The starting design is a 73-residue minibinder that lays the face of a β-sheet against a largely helical patch of its target, a DUF3368 domain-containing protein from Cyanobacteriota.

Target sequence: MTIVCNTSPISNLAVIGQLNLLHEVYGAIVIPYAVANEVAKISPSCSQAAMIPILPWIEIKEVKLRQTVDSLLQQQKVDLGEAEAIILAIQLNADLLIIDEQLGRSVAKQKGLKITGLLGALLEAKSKGVILQVKPIIDDLIAQARFRVSADLYSKVLSLADESSIDQ

Starting design: MSYPVKVDNNGKLYVLKNGKYEEPFDILSAVRIGEDDDSSIYEVRAKRDGKLYVLTLKKSKGKVRVIEVIEEQ

Structure prediction before any mutation:
Amino acid sequence: MTIVCNTSPISNLAVIGQLNLLHEVYGAIVIPYAVANEVAKISPSCSQAAMIPILPWIEIKEVKLRQTVDSLLQQQKVDLGEAEAIILAIQLNADLLIIDEQLGRSVAKQKGLKITGLLGALLEAKSKGVILQVKPIIDDLIAQARFRVSADLYSKVLSLADESSIDQ
Amino acid sequence: MSYPVKVDNNGKLYVLKNGKYEEPFDILSAVRIGEDDDSSIYEVRAKRDGKLYVLTLKKSKGKVRVIEVIEEQ
């Protein structure tokens, strides 16, 4: 089972000290070097980000289809991290790509990739019993990682987690 | 000579020597400095007991080992 992850999900979880959720839910993840380089930029201020390169359950892999990455950057307004994550997922025949940015998600879907986002990973974490509640973690993401979520999406995720009426 | 490594959720790095985990290092940074076969080599800057260290780590799929520990002056 091959899971590729983009920058936002991994860095947001690292900022709130919950990086291990990805390990517990997915076992192992793969990131391209562009994502690893982006994560390195927050390492001075985030200890969980600093350890990402040396975690045994995070593999950093080279994107070999460089012309394809370059074409994607020219044709779409995705950033380098998104482009490498999408192309790496294709290259590895990944079972899932974890990606939050709207344009990157749209491009990934157009290329036939199965995707989820950070909120989807939290729902999976609760479903597997890794976490007891999604709401406290979303609230930490909003408060500490400046994670942006619409009120409608927030309510929908809590409804899917069966947390709408329990703990407001 | 190399030793297995464990990293916890708080950014503490533990070296397993002679069946025991030593006092951990606080990870400050990790930079890839090279490649050896199918392994990546990392230079890790860390702190322990108020002293600075440079650790050389070898990471292959599923395992991480420290191959050198140097105290900075």
């Amino acid at each position: 089972m091959t899971i590729v992850c983009n920058t936002s999900p991994i860095s947001n979880l690292a900022v709130i000290g919950q990086l291990n959720l990805l390990h517990e839910v997915y076992g192992a993840i793969v990131i391209p070097y562009a994502v690893a380089n982006e994560v390195a930029k927050i390492s001075p201020s985030c200890s969980q980000a600093a350890m990402i390169p040396i975690l045994p359950w995070i593999e950093i892999k080279e994107v070999k289809l460089r012309q394809t990455v370059d074409s994607l950057l020219q044709q779409q307004k995705v950033d380098l991290g998104e482009a490498e994550a999408i192309i790496l997922a294709i290259q590895l025949n990944a079972d899932l790509l974890i990606i939050d940015e709207q344009l990157g998600r749209s491009v990934a879907k157009q290329k036939g990739l199965k995707i989820t986002g950070l909120l989807g990973a939290l729902l999976e974490a609760k479903s597997k019993g890794v976490i007891l509640q999604v709401k406290p973690i979303i609230d930490d993401l909003i408060a500490q990682a400046r994670f942006r979520v619409s009120a409608d999406l927030y309510s929908k995720v809590l409804s899917l987690a069966d947390e709408s009426s329990i703990d407001q | 000579m190399s030793y297995p490594v464990k990293v916890d959720n708080n950014g503490k790095l533990y070296v397993l020597k002679n069946g025991k985990y030593e006092e951990p290092f606080d990870i400050l940074s990790a930079v890839r400095i090279g490649e050896d076969d199918d392994s990546s080599i990392y230079e890790v800057r860390a702190k322990r007991d108020g002293k600075l260290y440079v650790l050389t780590l070898k990471k292959s799929k599923g395992k991480v080992r420290v191959i050198e520990v140097i105290e900075e002056q």

Every structure and binding outcome here comes from prediction, and none from measurement.

The target's A50, M51, P53, I54 and L55 form a nonpolar ridge, covered by binder residues V7, I27, A30, Y42, V44 and L57. The binder's K59 hydrogen-bonds to the target backbone where this helix ends. Around the edges, binder N9, R32, G62 and V64 reach target Q48, Y33, E59 and P56, respectively. Each mutant is built on the current lead, initially this design, and compared with it.

The first mutant carries R32→I on strand 3, where the arginine lies against target Y33 and hydrogen-bonds to it. Predicted binding under this edit is impaired. Isoleucine keeps the contact but cannot make the bond, and a new one from binder E35 to Y33 apparently does not compensate.

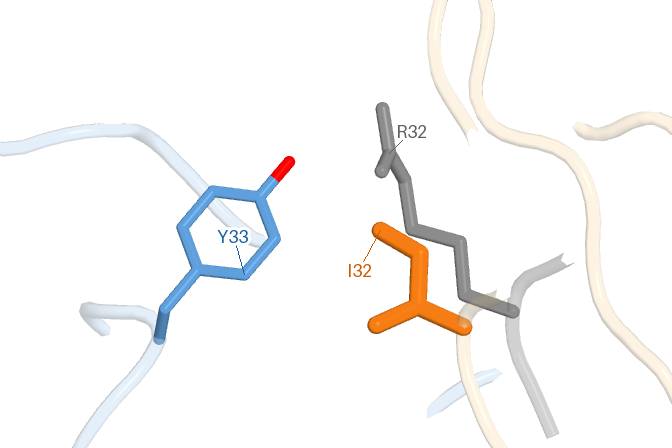
R32→I beside target Y33, with the old side chain in gray, the new one in orange and the target in blue. In every panel, a dashed line is a polar contact in that particular model; a bond that most other predictions lack is treated as absent in the text.

A30→F and K59→M alter an alanine resting on target P53 and the lysine that crosses target P53 and I54 while bonding to the backbone of P53, L55 and I58. Put simply, the pair is predicted to make the binder stick far less tightly. No reliable bound arrangement emerges. Crowding by phenylalanine or the loss of lysine's hydrogen bonds could be responsible.

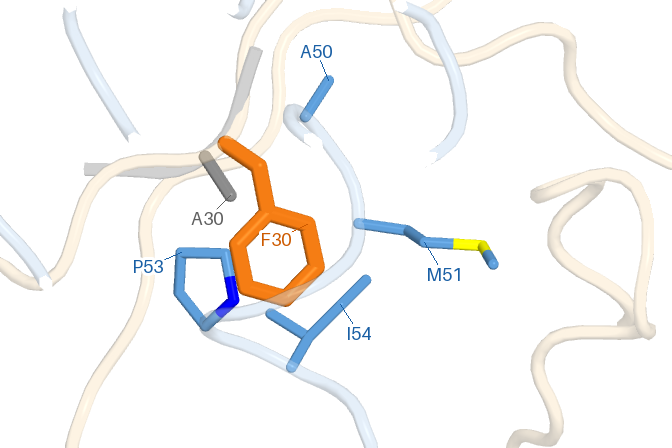
A30→F laid onto the earlier design's pose, with target A50, M51, P53 and I54.

L13→K replaces a strand 2 leucine that only grazes target I54. For this binder, the edit hinders modelled binding. The mutant's placement is uncertain, so contacts offer no explanation, though the leucine may support neighboring nonpolar side chains.

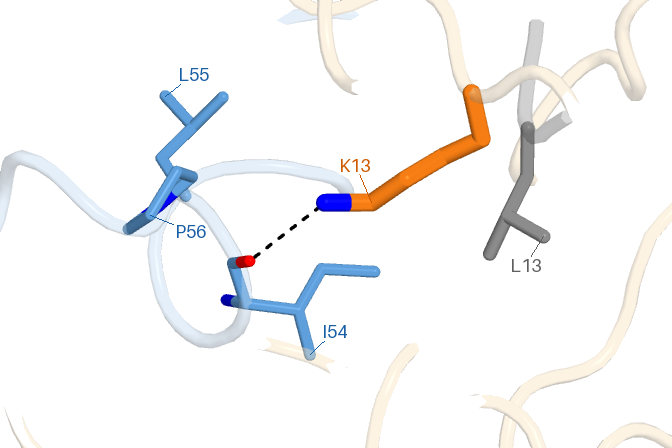
L13→K near target I54, L55 and P56.

V7→I enlarges a strand 1 valine lying against target M51 and L55. The predicted consequence is strengthened binding, and this mutant becomes the current lead. Isoleucine keeps both partners and also reaches target I54, probably filling a small gap while retaining the β-branched shape that suits a strand.

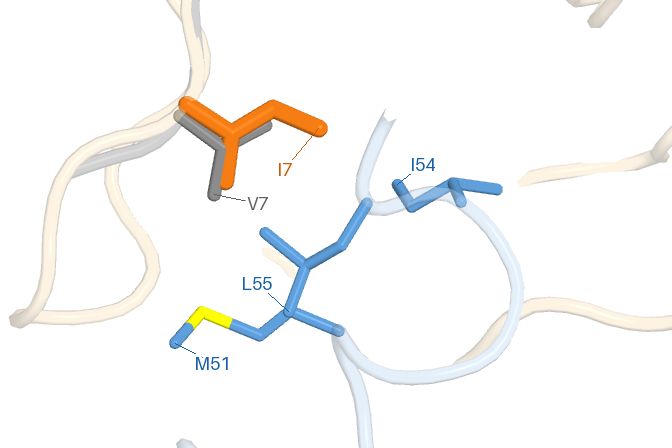
V7→I with target M51, I54 and L55.

I7→R changes the same position, now touching target M51, I54 and L55. Our model estimates that this greatly diminishes binding. It finds no dependable docking, plausibly because a charge is costly to bury against these nonpolar side chains.

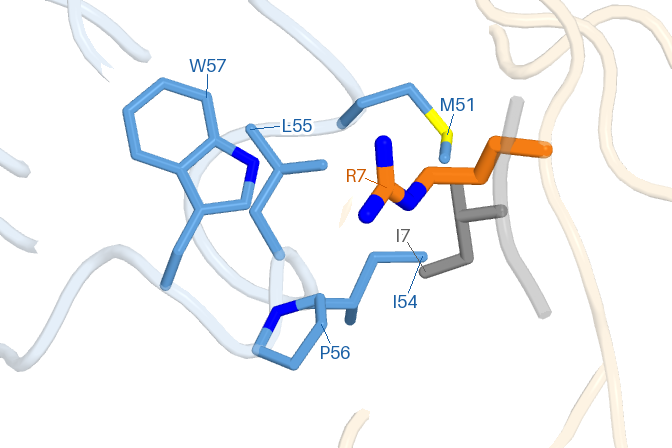
I7→R with target M51, I54, L55, P56 and W57.

Y42→E and L57→D, on strands 4 and 5, replace two residues that cover target I54, the tyrosine also meeting P53. For this mutant, we would expect binding to be far weaker than the current lead's. The complex is no longer well defined. Two carboxylates likely make a poor cover for the ridge, although their effects cannot be separated.

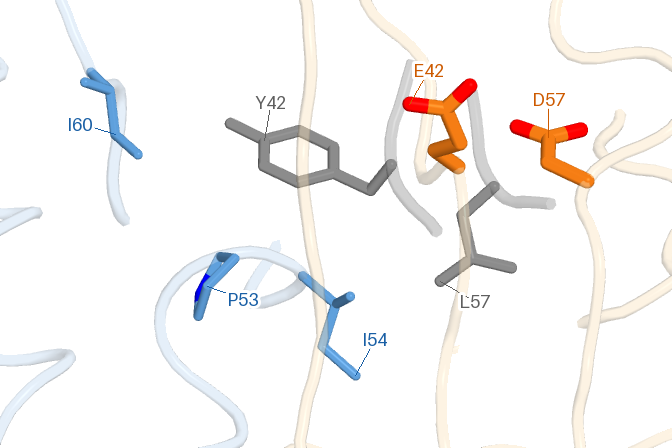
Y42→E and L57→D with target P53, I54 and I60.

L28→W and L57→M exchange a strand 3 leucine that brushes target S43 and A50 and the leucine over target I54. Computed binding under these edits is improved, and both pass into the current lead. W28 only skims target S43, P44 and A50, M57 stays on I54, and binder G62 loses its backbone hydrogen bond to target E59. These contacts do not explain the gain, though flexible methionine may fit the ridge more comfortably.

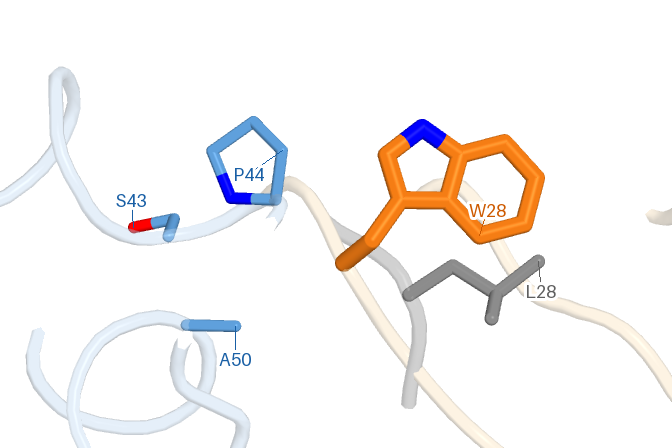
L28→W near target S43, P44 and A50.

Another mutant combines N9→Y, R32→K and V66→I. Loop residue N9 touches target N20 and makes a backbone hydrogen bond to Q48, R32 engages target Y33, and V66 on strand 6 has no lasting partner on the target. In short, the binder is expected to stick less tightly. Y9 keeps the asparagine's contacts and I66 still has none, while K32 bonds to target Y33 without lying against it. That lost packing is one possible cause.

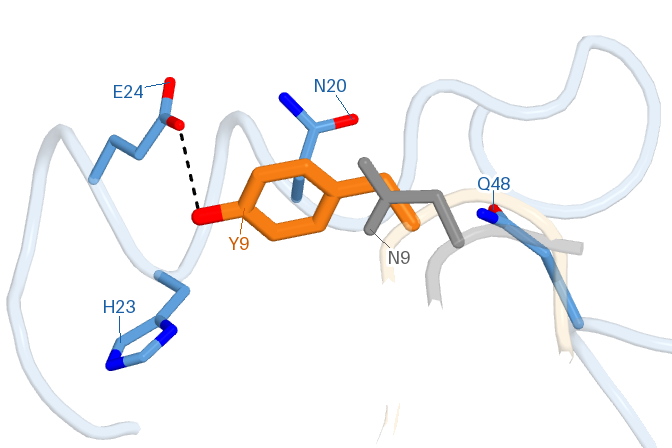
N9→Y with target N20, H23, E24 and Q48.

Y42→A and K59→N shorten the tyrosine over target P53 and I54 and the lysine on strand 5 that bonds to the target backbone. For this binder, the pair severely hinders predicted binding. A42 scarcely reaches target I54, and N59 merely brushes target L55 and P56. Binder I27 loses a contact with target M51, while binder R32 gains target I60 and a bond to the P53 backbone. Both replacements seem too short for the original interactions.

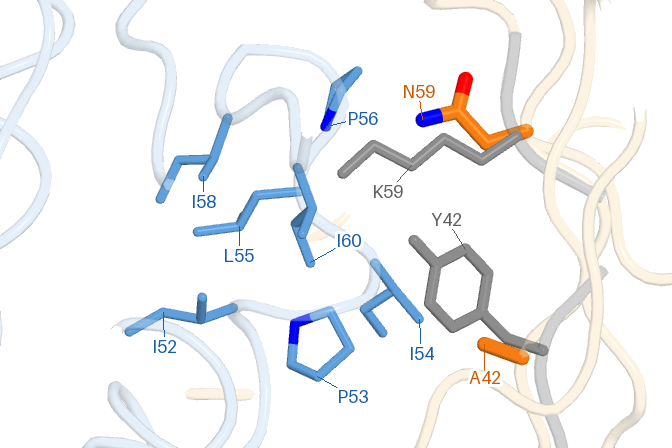
K59→N and Y42→A with target residues including P53, I54, L55, P56 and I58.

W28→L restores leucine where tryptophan lightly touches target S43, P44 and A50. The computed consequence is roughly preserved binding, and the current lead keeps W28. Leucine likewise only grazes S43 and A50. This reversion suggests that L57→M supplied most of the earlier pair's benefit.

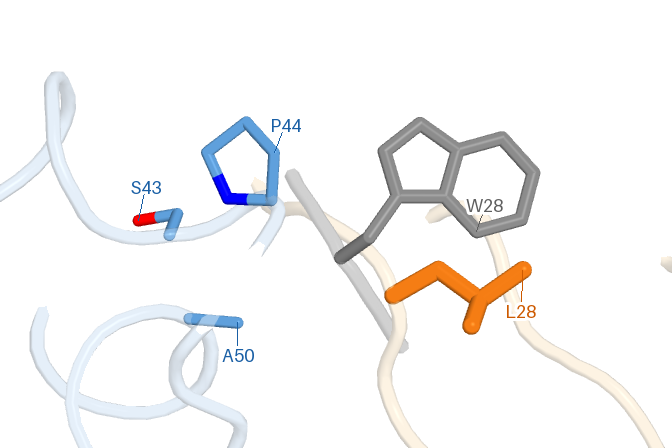
W28→L near target S43, P44 and A50.

G11→E, I27→V and R32→E come together. G11 on strand 2 hardly meets target S47 and M51, I27 on strand 3 covers target A50, M51 and I54, and R32 engages target Y33. Our model estimates that the combination greatly boosts binding, and all three edits enter the current lead.

E11 now rests against target S47 and Q48, V27 gives up target I54, and E32 keeps both interactions with target Y33. The unedited binder N10 gains contact with target Q48 and L55 and a hydrogen bond to W57. Meanwhile, binder I7, N9 and V64 let go of target I54, N20 and P56, respectively. A better seated loop around N10 may outweigh those losses, but this mutant alone cannot assign the credit.

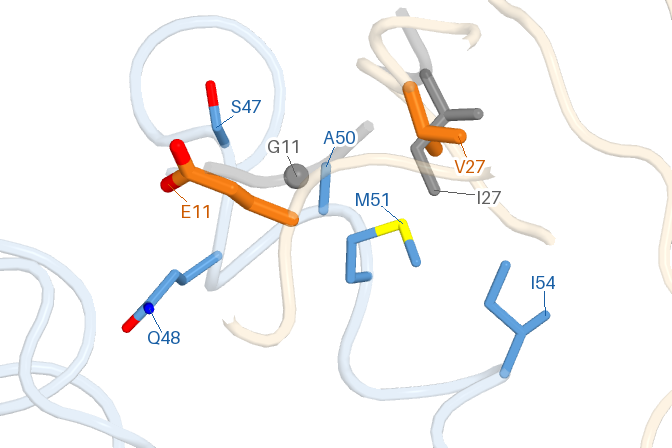
I27→V and G11→E with target S47, Q48, A50, M51 and I54.

N10→L, E32→D and K59→I alter three hydrogen-bonding residues: the asparagine nestled among target L19, Q48, L55 and W57, the glutamate on target Y33, and the lysine at the target backbone. We would expect this mutant to bind far more weakly than the current lead. It cannot be placed with confidence. Leucine and isoleucine side chains cannot hydrogen-bond, and aspartate has less reach, so any of the three may contribute.

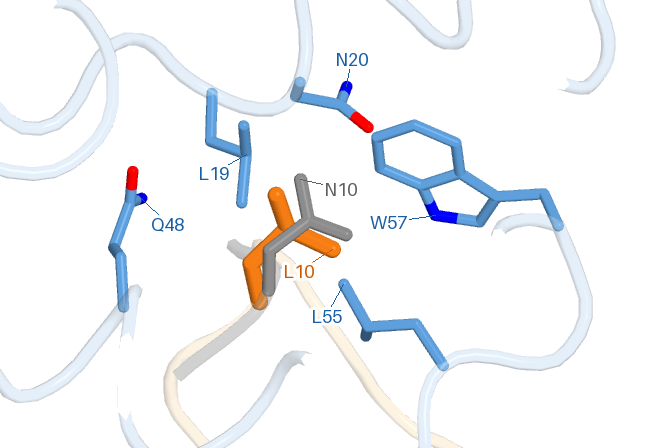
N10→L with target L19, N20, Q48, L55 and W57.

E11→S, K59→E and K63→M change the glutamate against target S47 and Q48, the backbone-bonding lysine, and a strand 6 lysine that skims target P56. Modelled binding under these edits is severely impaired, with no clear bound geometry. Charge reversal at binder position 59 is a reasonable suspect, since glutamate cannot donate hydrogen bonds to backbone carbonyls, but it is not tested alone.

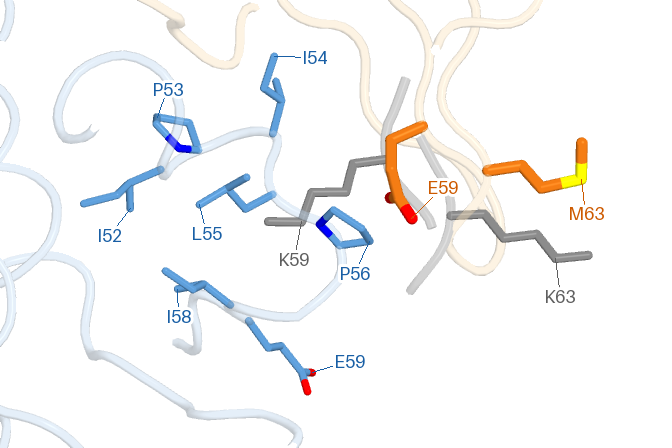
K59→E and K63→M with target residues including P53, L55, P56, I58 and E59.

K59→L and K61→N replace that same backbone-bonding lysine and a loop lysine in glancing contact with target E59. Put simply, the binder is predicted to hold on far less tightly. Its position on the target is unresolved. Because K61 makes so little contact, the likelier cause is that leucine cannot replace the bonds made by K59.

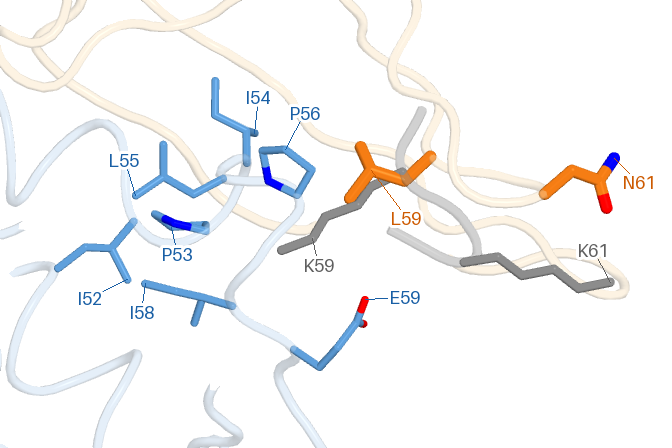
K59→L and K61→N laid onto the earlier design's pose, with target residues including P53, L55, I58 and E59.

E11→G removes the side chain lying against target S47 and Q48. For this binder, the edit greatly hinders computed binding. Glycine just brushes target M51, and binder N10 loses its contacts with target Q48 and L55 and its bond to W57. Binder I7, N9 and V64 regain their earlier partners. This isolates E11 as a major contributor, probably acting both directly and by positioning its neighbor N10.

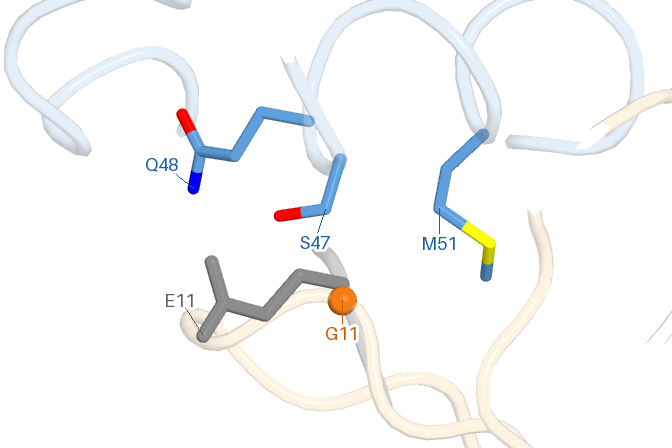
E11→G with target S47, Q48 and M51.

E11→L, L13→Y and A30→L replace the glutamate at target S47 and Q48, a leucine now grazing target M51, and the alanine on target P53. The expected consequence is greatly weakened binding. No trustworthy complex is obtained. Losing E11 may unseat the binder's loop, and the larger residues at 13 and 30 may crowd the interface.

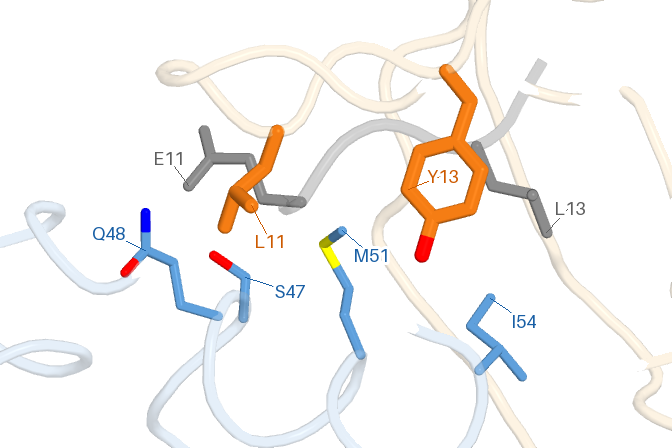
E11→L and L13→Y with target S47, Q48, M51 and I54.

I7→F, N9→S and A30→V alter the isoleucine on target M51 and L55, the asparagine with a backbone bond to target Q48, and the alanine on target P53. Our model estimates that they sharply diminish binding. F7 adds target I54 and P56, V30 adds target I54, and binder E11 and V64 pick up target L55 and P56, respectively. However, S9 loses the backbone bond, and binder N10 again loses its packing with target Q48 and L55 and its bond to W57. Extra nonpolar contact apparently cannot make up for a disturbed loop.

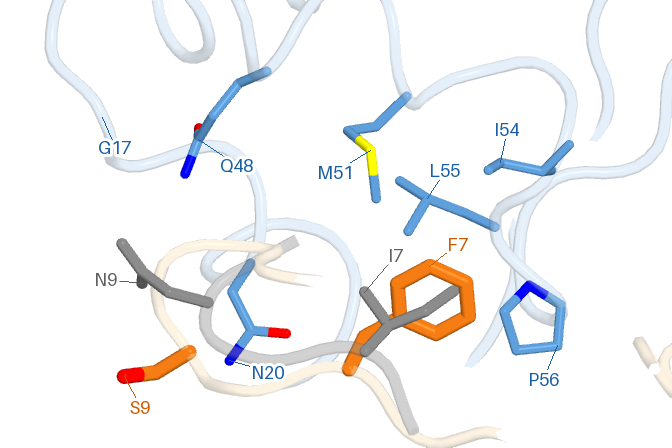
I7→F and N9→S with target residues including N20, Q48, M51, I54, L55 and P56.

The best design overall carries V7→I, G11→E, I27→V, L28→W, R32→E and L57→M. It has a confidently modelled interface and is predicted to bind far better than the starting design.

Final design: MSYPVKIDNNEKLYVLKNGKYEEPFDVWSAVEIGEDDDSSIYEVRAKRDGKLYVLTMKKSKGKVRVIEVIEEQ

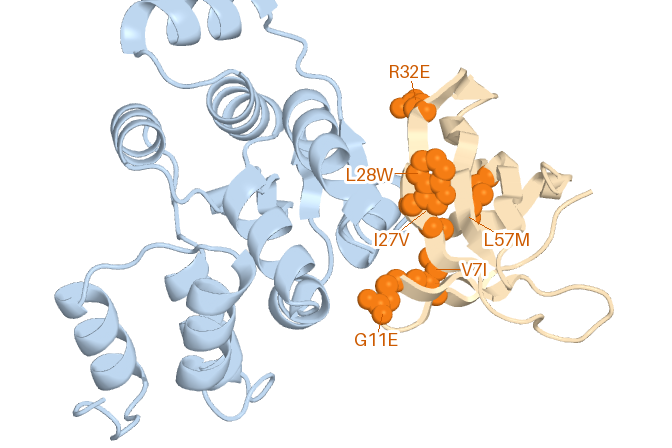
The whole final complex, with the target in pale blue, the binder in pale orange and side chains that differ from the start as orange spheres.

Against this target, the predictions favor a fitted nonpolar cover for the ridge from A50 to L55, supplied by binder I7, V27, A30, Y42, V44 and M57. Isoleucine is preferred to valine at 7, and methionine appears preferable to leucine at 57. Mutants with charge at binder positions 7, 13, 42 or 57 fare worse, as do those enlarging A30, although only the charges at 7 and 13 are tested alone. Peripheral position 28 accepts leucine or tryptophan.

Around that cover, the predictions favor specific polar side chains on the binder: glutamate at 11 against target S47 and Q48, asparagine at 10 bonding to target W57, and a residue at 32, such as glutamate, that both lies against and bonds to target Y33. They also favor lysine at 59, reaching the backbone of target P53, L55 and I58. Every mutant lacking it does far worse, though each carries other edits too. The changes to avoid are those that bury charge on the ridge or give up these polar interactions, even in exchange for more nonpolar contact.